# A helical minibinder on an organic solvent tolerance-like domain

The binder covers a patch of β-strands and an adjoining loop on an organic solvent tolerance-like N-terminal domain-containing protein from Alphaproteobacteria. The patch has a largely nonpolar middle and a rim of charged side chains. Two helices of the 83-residue binder lie across it, joined by a short loop. All structures and outcomes here are computed predictions of binding, and none is measured.

Target sequence: MKNLLIIFFVLFLSSLSSDDYKIDIHGKIVNSLKHKYSNNSYYSILKLDGTFTDNFSNYGNFNALVSLEIDNSELKQHFFSAELTYQDGSIFYGQGSRTSREFEQGIGKLLITSANKRLTELVGVKCVYAINFFRSTSFTLTKCKITNSQKEALSNISSNKE

Starting design: NERALAILQEMEELLEYWDYMDDDQRPIFKRVIRKAVKRFHALIGNAPDLTRLRRKVNTADSDEEFKYWAKRYAARAREELEQ

This is the structural model for those sequences.
Amino acid sequence: MKNLLIIFFVLFLSSLSSDDYKIDIHGKIVNSLKHKYSNNSYYSILKLDGTFTDNFSNYGNFNALVSLEIDNSELKQHFFSAELTYQDGSIFYGQGSRTSREFEQGIGKLLITSANKRLTELVGVKCVYAINFFRSTSFTLTKCKITNSQKEALSNISSNKE
Amino acid sequence: NERALAILQEMEELLEYWDYMDDDQRPIFKRVIRKAVKRFHALIGNAPDLTRLRRKVNTADSDEEFKYWAKRYAARAREELEQ
Repeated sequence: MKNLLIIFFVLFLSSLSSDDYKIDIHGKIVNSLKHKYSNNSYYSILKLDGTFTDNFSNYGNFNALVSLEIDNSELKQHFFSAELTYQDGSIFYGQGSRTSREFEQGIGKLLITSANKRLTELVGVKCVYAINFFRSTSFTLTKCKITNSQKEALSNISSNKE
Repeated sequence: NERALAILQEMEELLEYWDYMDDDQRPIFKRVIRKAVKRFHALIGNAPDLTRLRRKVNTADSDEEFKYWAKRYAARAREELEQ
């Protein structure tokens, strides 16, 4: 009797595990507008374009529009809206912000807000990203916790793999 | 004082997200936290307890040691501000 309860508990725990979804994004600032309002302080809008790969062998294009404010050389506000277009034409949109106060290197969060096709399974997924800039080029490592259903959707994006 | 509190809140929020991080993100995360510790330390002056903790954060050998010492620094820094 005691051993049956332990076995059931172990089996139940294994069904609750989640997987990591990892997205490697390489971007470039292709346009920026800046409004300086004092020394070392400005408001800016950036347009980023780039590419991504992920840990399910997917790939595609990335773009984002970023609004930010630098106040006395520190990032005061930061918000972005991003679009990832996958190799089969599937798209998701996400929104997010920085949690750190440096522009050139930082940590932030992303929420997937809408999508189409199989990617609709990802709506509501929360991610943490780490970003570095080298000049106008960005390097972003993004990680999201996903369910088995979401993992299956990401694994079957290409129609050639049905 | 107000700026020191904002930096402390930044540290606390970053540490809250620790469980969401991947190993590949950890180097940037640690750098950002170390910078926040440096910025905070410059504003509060030299308190022996905080100086010792900062050294531990800066020399941590693993991600688990870094998390431990960064949380200890943030907790002690909050006590300092609330005095």

Each candidate is made from, and compared with, the working design, which is the best one so far.

## Helix 2 and the loop before it

Val32Ser with Val37Ala, both in helix 2, scores far above the starting design and becomes the working design. Val32 only grazes the target around Ser100 and Ile107, Ser32 grazes Ser100 and Glu102, and position 37 has no steady contact either way. Elsewhere, the binder's Asp22 gains a salt bridge to target Lys143 while Lys35 loses one to Glu102. Smaller side chains may let the helix settle differently, but the contacts do not clearly explain the gain.

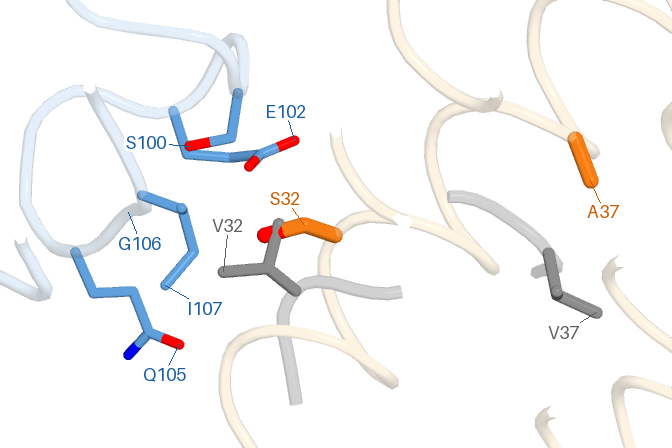
Val32Ser and Val37Ala, with target Ser100, Glu102 and Gln105 to Ile107; old side chains are gray, new ones orange and target residues blue. Throughout, dashed lines are the polar contacts of just the one model drawn; the text goes by what most predictions agree on, which may be fewer bonds.

Arg31Leu is expected to give a much weaker binder and is dropped. Arginine both rests against target Gln105 and hydrogen-bonds to it. Leucine keeps the packing but has no polar group, so the missing bond is a plausible cost.

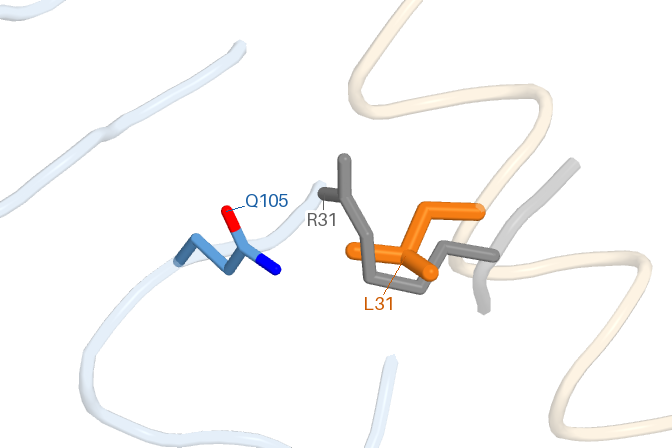
Arg31Leu beside target Gln105.

Asp22Tyr with Arg39Leu scores far below the working design, and no reliable binding pose emerges. In the working design, the loop's Asp22 pairs with target Lys22 and Lys143, and Arg39 in helix 2 pairs with Glu74. Both replacements are uncharged, so either could be responsible.

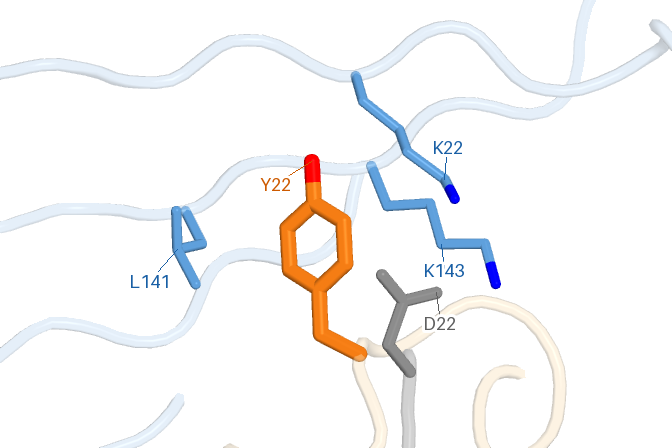
Asp22Tyr with target Lys22, Leu141 and Lys143.

Ile28Ser with Arg39Lys is predicted to destabilize the complex severely, leaving its arrangement uncertain. The binder's Ile28 lies on target Gly106 and Ile107, a surface that small, polar serine would cover poorly. Lysine keeps the charge that Arg39 offers Glu74, though with less reach.

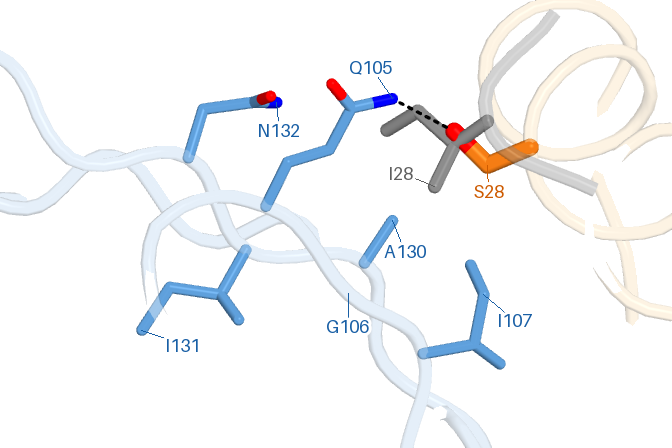
Ile28Ser with target Gln105 to Ile107 and Ala130 to Asn132.

## Helix 1 and its neighbors

Tyr20Ile with Ile28Tyr also scores far lower, and the model cannot place this binder with confidence. Tyr20, at the end of helix 1, leans on target Val128 and Lys145 and makes a backbone hydrogen bond to Lys143. Isoleucine might distort that turn, or a tyrosine at 28 might be too bulky over Gly106.

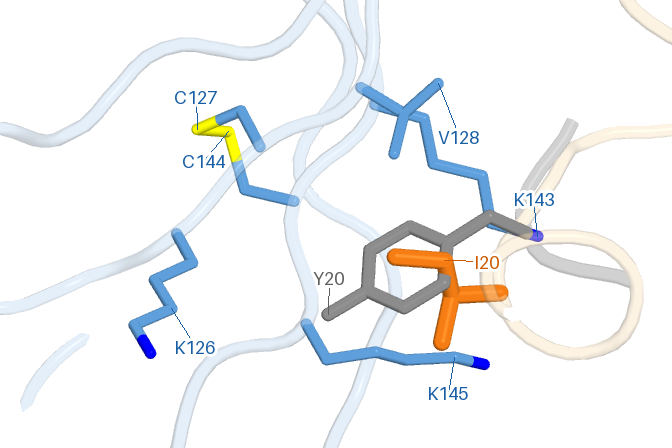
Tyr20Ile with target Lys126 to Val128 and Lys143 to Lys145.

Tyr17Leu with Tyr20Glu is expected to be a stronger binder, and both mutations are carried forward. Leu17 keeps the tyrosine's contacts with target Thr99 and Val128 and adds Lys109. Glu20 gives up Lys145 but retains Val128 and the backbone bond to Lys143, and its charge may suit these nearby lysines. Farther along helix 1, Glu10 and Leu14 gain contacts with the target loop while Glu13 loses its hold on Thr99 and Lys109, suggesting a small shift of the helix.

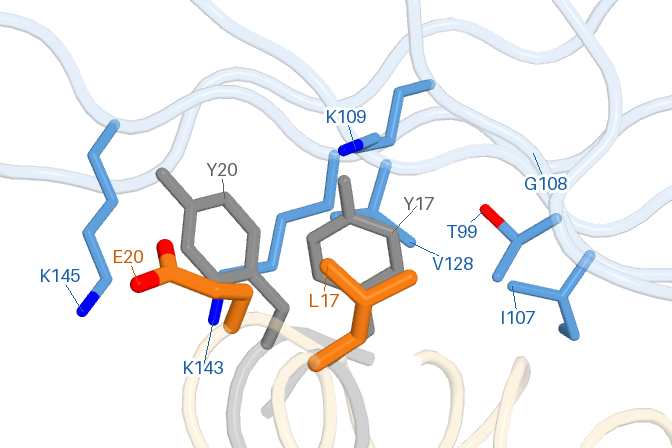
Tyr17Leu and Tyr20Glu with target Thr99, Ile107, Lys109, Val128, Lys143 and Lys145.

The pair Leu14Met and Met21Val scores far below this new working design. Met14 touches the same target residues as leucine: Thr99, Ser100 and Ile107. Val21, however, loses the backbone bond to Lys143, and the binder's Ile28 comes off Ile107. A β-branched residue may fit the binder's loop badly, though Met14 could share the blame.

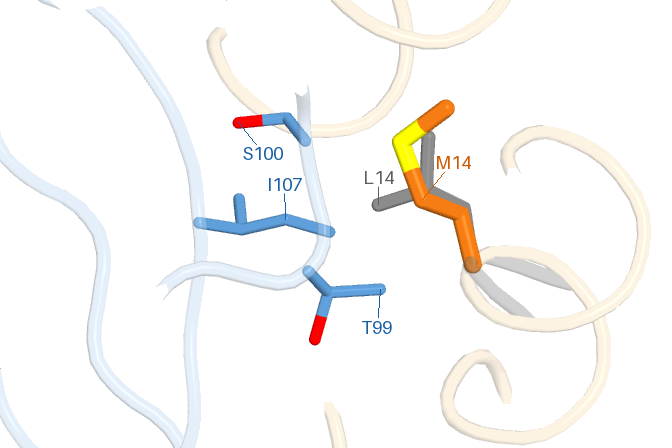
Leu14Met with target Thr99, Ser100 and Ile107.

Met21Phe with Arg31Glu is predicted to destabilize the complex and is set aside. The phenyl ring reaches target Ile107 and Val128, but the backbone bond to Lys143 and the contact between Ile28 and Ile107 both disappear. Glu31 loses arginine's hydrogen bond to Gln105 and its salt bridge to Glu102. The added nonpolar contact apparently does not repay these losses.

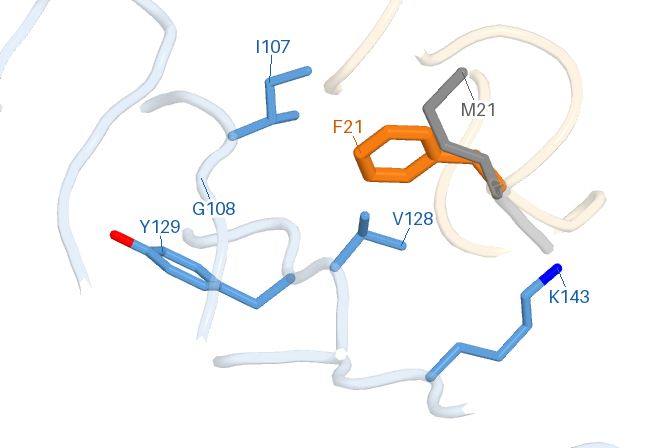
Met21Phe with target Ile107, Gly108, Val128, Tyr129 and Lys143.

## The loop and the start of helix 2

Asp22Glu is expected to make a weaker binder. Either acid pairs with target Lys22, touches Lys143 and sits near the like-charged target Asp20. With glutamate, though, the neighboring Met21 loses its backbone bond to Lys143, so the extra methylene may push the loop out of position.

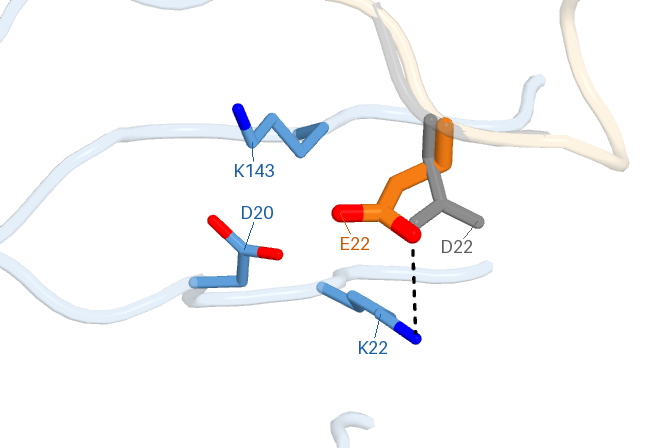
Asp22Glu with target Asp20, Lys22 and Lys143.

Asp24Pro with Arg31Lys scores below the working design. Proline hardly reaches target Leu141, on which Asp24 rests. Lys31 stays against Gln105 but makes neither the hydrogen bond to it nor the salt bridge to Glu102, perhaps because a single amine cannot span both as arginine's guanidinium does.

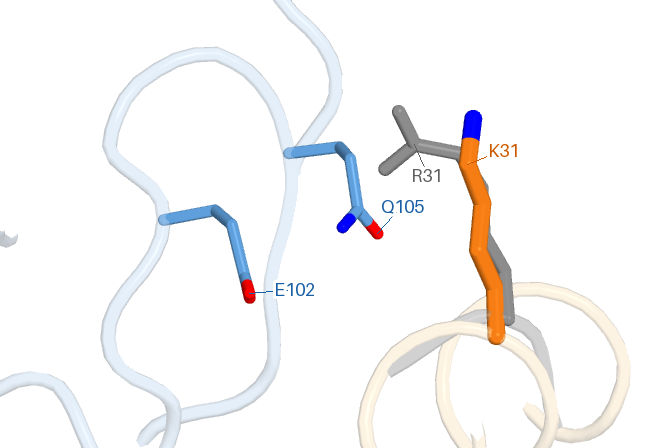
Arg31Lys with target Glu102 and Gln105.

Gln25Asn is predicted to destabilize the complex greatly. The glutamine hydrogen-bonds to the backbone of target Val128 and Leu141 while lying on Ala130. Asparagine, one carbon shorter, keeps only the Ala130 contact, and the binder's Met21 also loses its bond to Lys143. The amide seems to need glutamine's full length to reach the two strands.

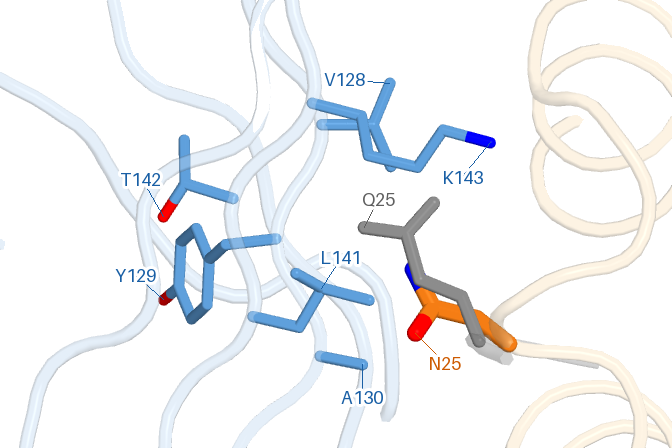
Gln25Asn with target Val128 to Ala130 and Leu141 to Lys143.

Met21Leu scores above the working design and replaces it. The backbone bond to target Lys143 survives and no new contact appears, so the contacts leave the gain unexplained. Leucine may steady the loop, being less flexible than methionine without valine's β-branch or phenylalanine's bulk.

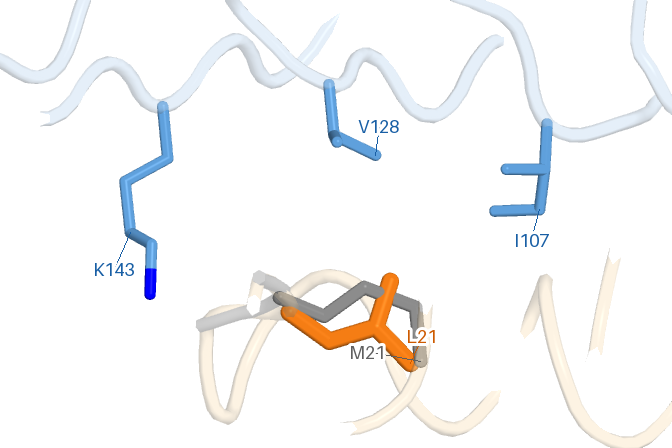
Met21Leu with target Ile107, Val128 and Lys143.

## Both helices along the target surface

Glu13Ala with Leu14Ile is expected to be a far weaker binder, with no dependable pose. Glu13 only brushes target Thr99, whereas Leu14 sits against Thr99, Ser100 and Ile107. That makes the changed shape at 14 the likelier cause, although the pair does not isolate it.

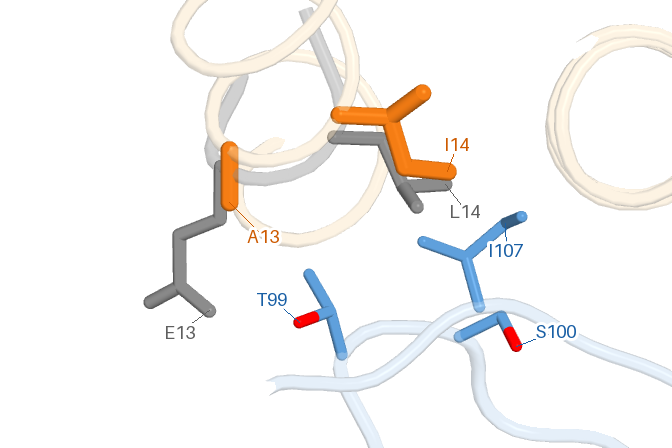
Leu14Ile and Glu13Ala, laid onto the working design's pose, with target Thr99, Ser100 and Ile107.

Glu10Pro with Lys35Tyr scores far lower and likewise yields no trustworthy complex. Glu10 lies along target Ser100 and Arg101 and hydrogen-bonds to the Arg101 backbone. Proline cannot supply that bond and tends to break helices, while Tyr35 removes a positive charge beside target Glu102.

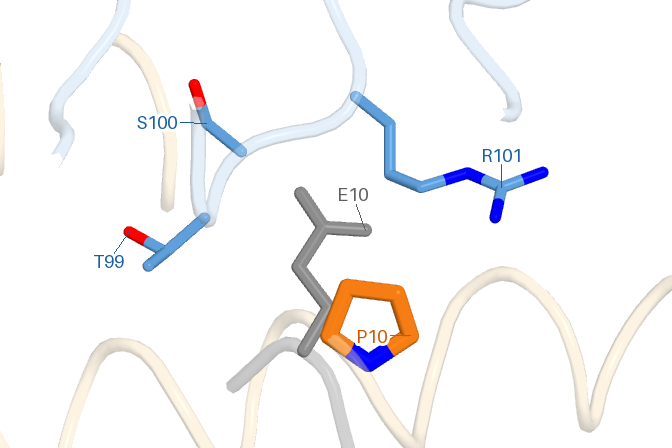
Glu10Pro with target Thr99, Ser100 and Arg101.

Asp24Ile with Arg31Lys is predicted to destabilize the complex. Ile24 rests on target Leu141 just as aspartate does. In this working design Arg31 only skims Gln105 and Asn132, and Lys31 actually packs against Gln105, so lost contacts do not account for the result.

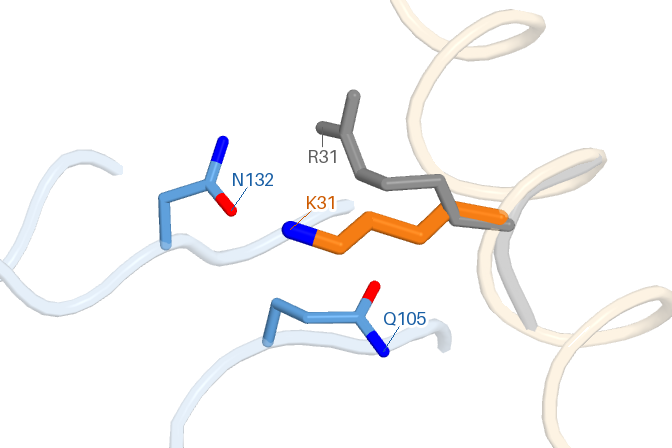
Arg31Lys with target Gln105 and Asn132.

With Leu17Lys, the candidate scores below the working design. Leucine lies against target Thr99 and Lys109, but lysine keeps only Thr99. Repulsion between the two positive charges is a likely reason.

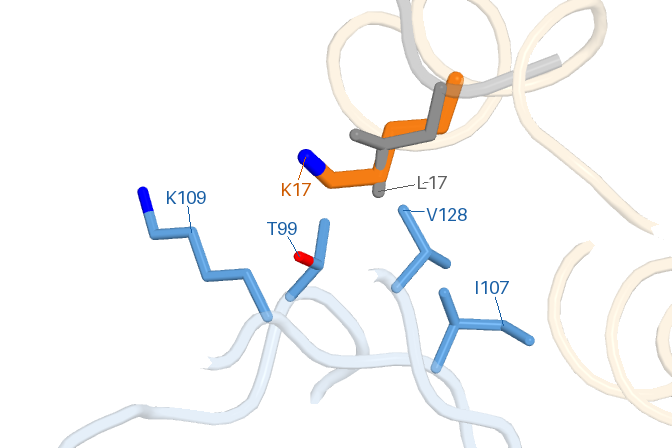
Leu17Lys with target Thr99, Ile107, Lys109 and Val128.

Gln25Met with Ser32Val is expected to bind more weakly. Methionine spreads over target Val128, Ala130 and Leu141 to Lys143, yet cannot make glutamine's bonds to the backbone. Position 32 remains barely in contact on returning to valine. As with asparagine at 25, the missing bonds may matter, though Val32 could contribute.

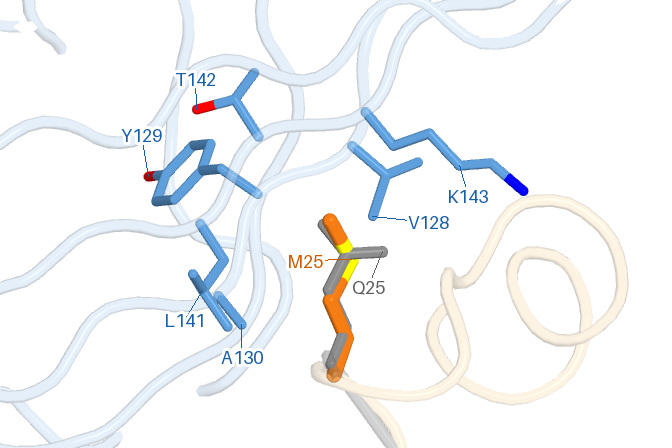
Gln25Met with target Val128 to Ala130 and Leu141 to Lys143.

Glu10Met with Asp24Met scores lower and is not kept. Met10 still lies on target Ser100 and Arg101 but forfeits the hydrogen bond to the Arg101 backbone, and Met24 scarcely meets Leu141. Both mutations also remove an acid from a binder facing several basic residues.

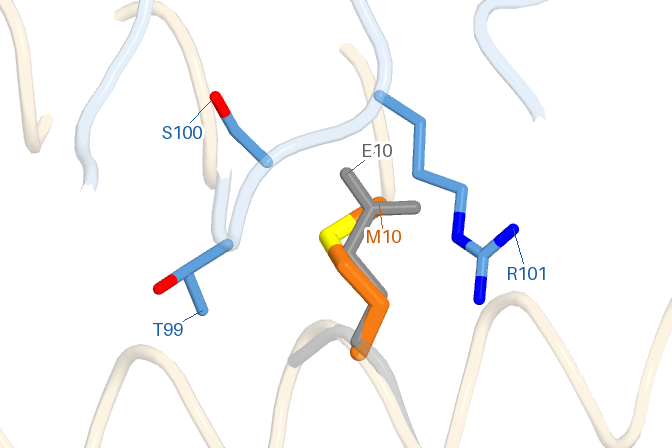
Glu10Met with target Thr99, Ser100 and Arg101.

## The interface as a whole

The best design overall carries Tyr17Leu, Tyr20Glu, Met21Leu, Val32Ser and Val37Ala. It scores far above the starting design, and its interface is predicted with confidence.

Final design: NERALAILQEMEELLELWDELDDDQRPIFKRSIRKAAKRFHALIGNAPDLTRLRRKVNTADSDEEFKYWAKRYAARAREELEQ

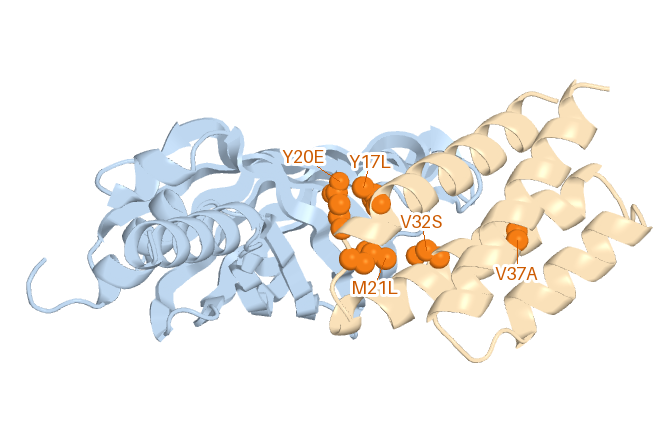
The final complex, with the target pale blue, the binder pale orange and side chains that differ from the start as orange spheres.

The predictions favor a binder that reaches the target's backbone with hydrogen bonds: from Gln25 to Val128 and Leu141, from Glu10 to Arg101, and from its own backbone at 20 and 21 to Lys143. The loop does best with leucine at 21 and a short acid at 22, facing target Lys22.

Between these anchors, the predictions favor medium-sized nonpolar side chains. The binder's Leu14, Ile28 and Phe29 gather on target Ile107, and Leu17 covers Thr99 and Lys109. At the rim, the favored design keeps Arg3 and Arg39 paired with target Glu74, Lys35 beside Glu102, Arg31 near Gln105 and Asp24 on Leu141. It has small residues at 32 and 37, though their separate effects are unknown.

The predictions argue against shortening Gln25, lengthening Asp22, placing a positive charge at 17, or trading a hydrogen-bonding side chain for one that only packs.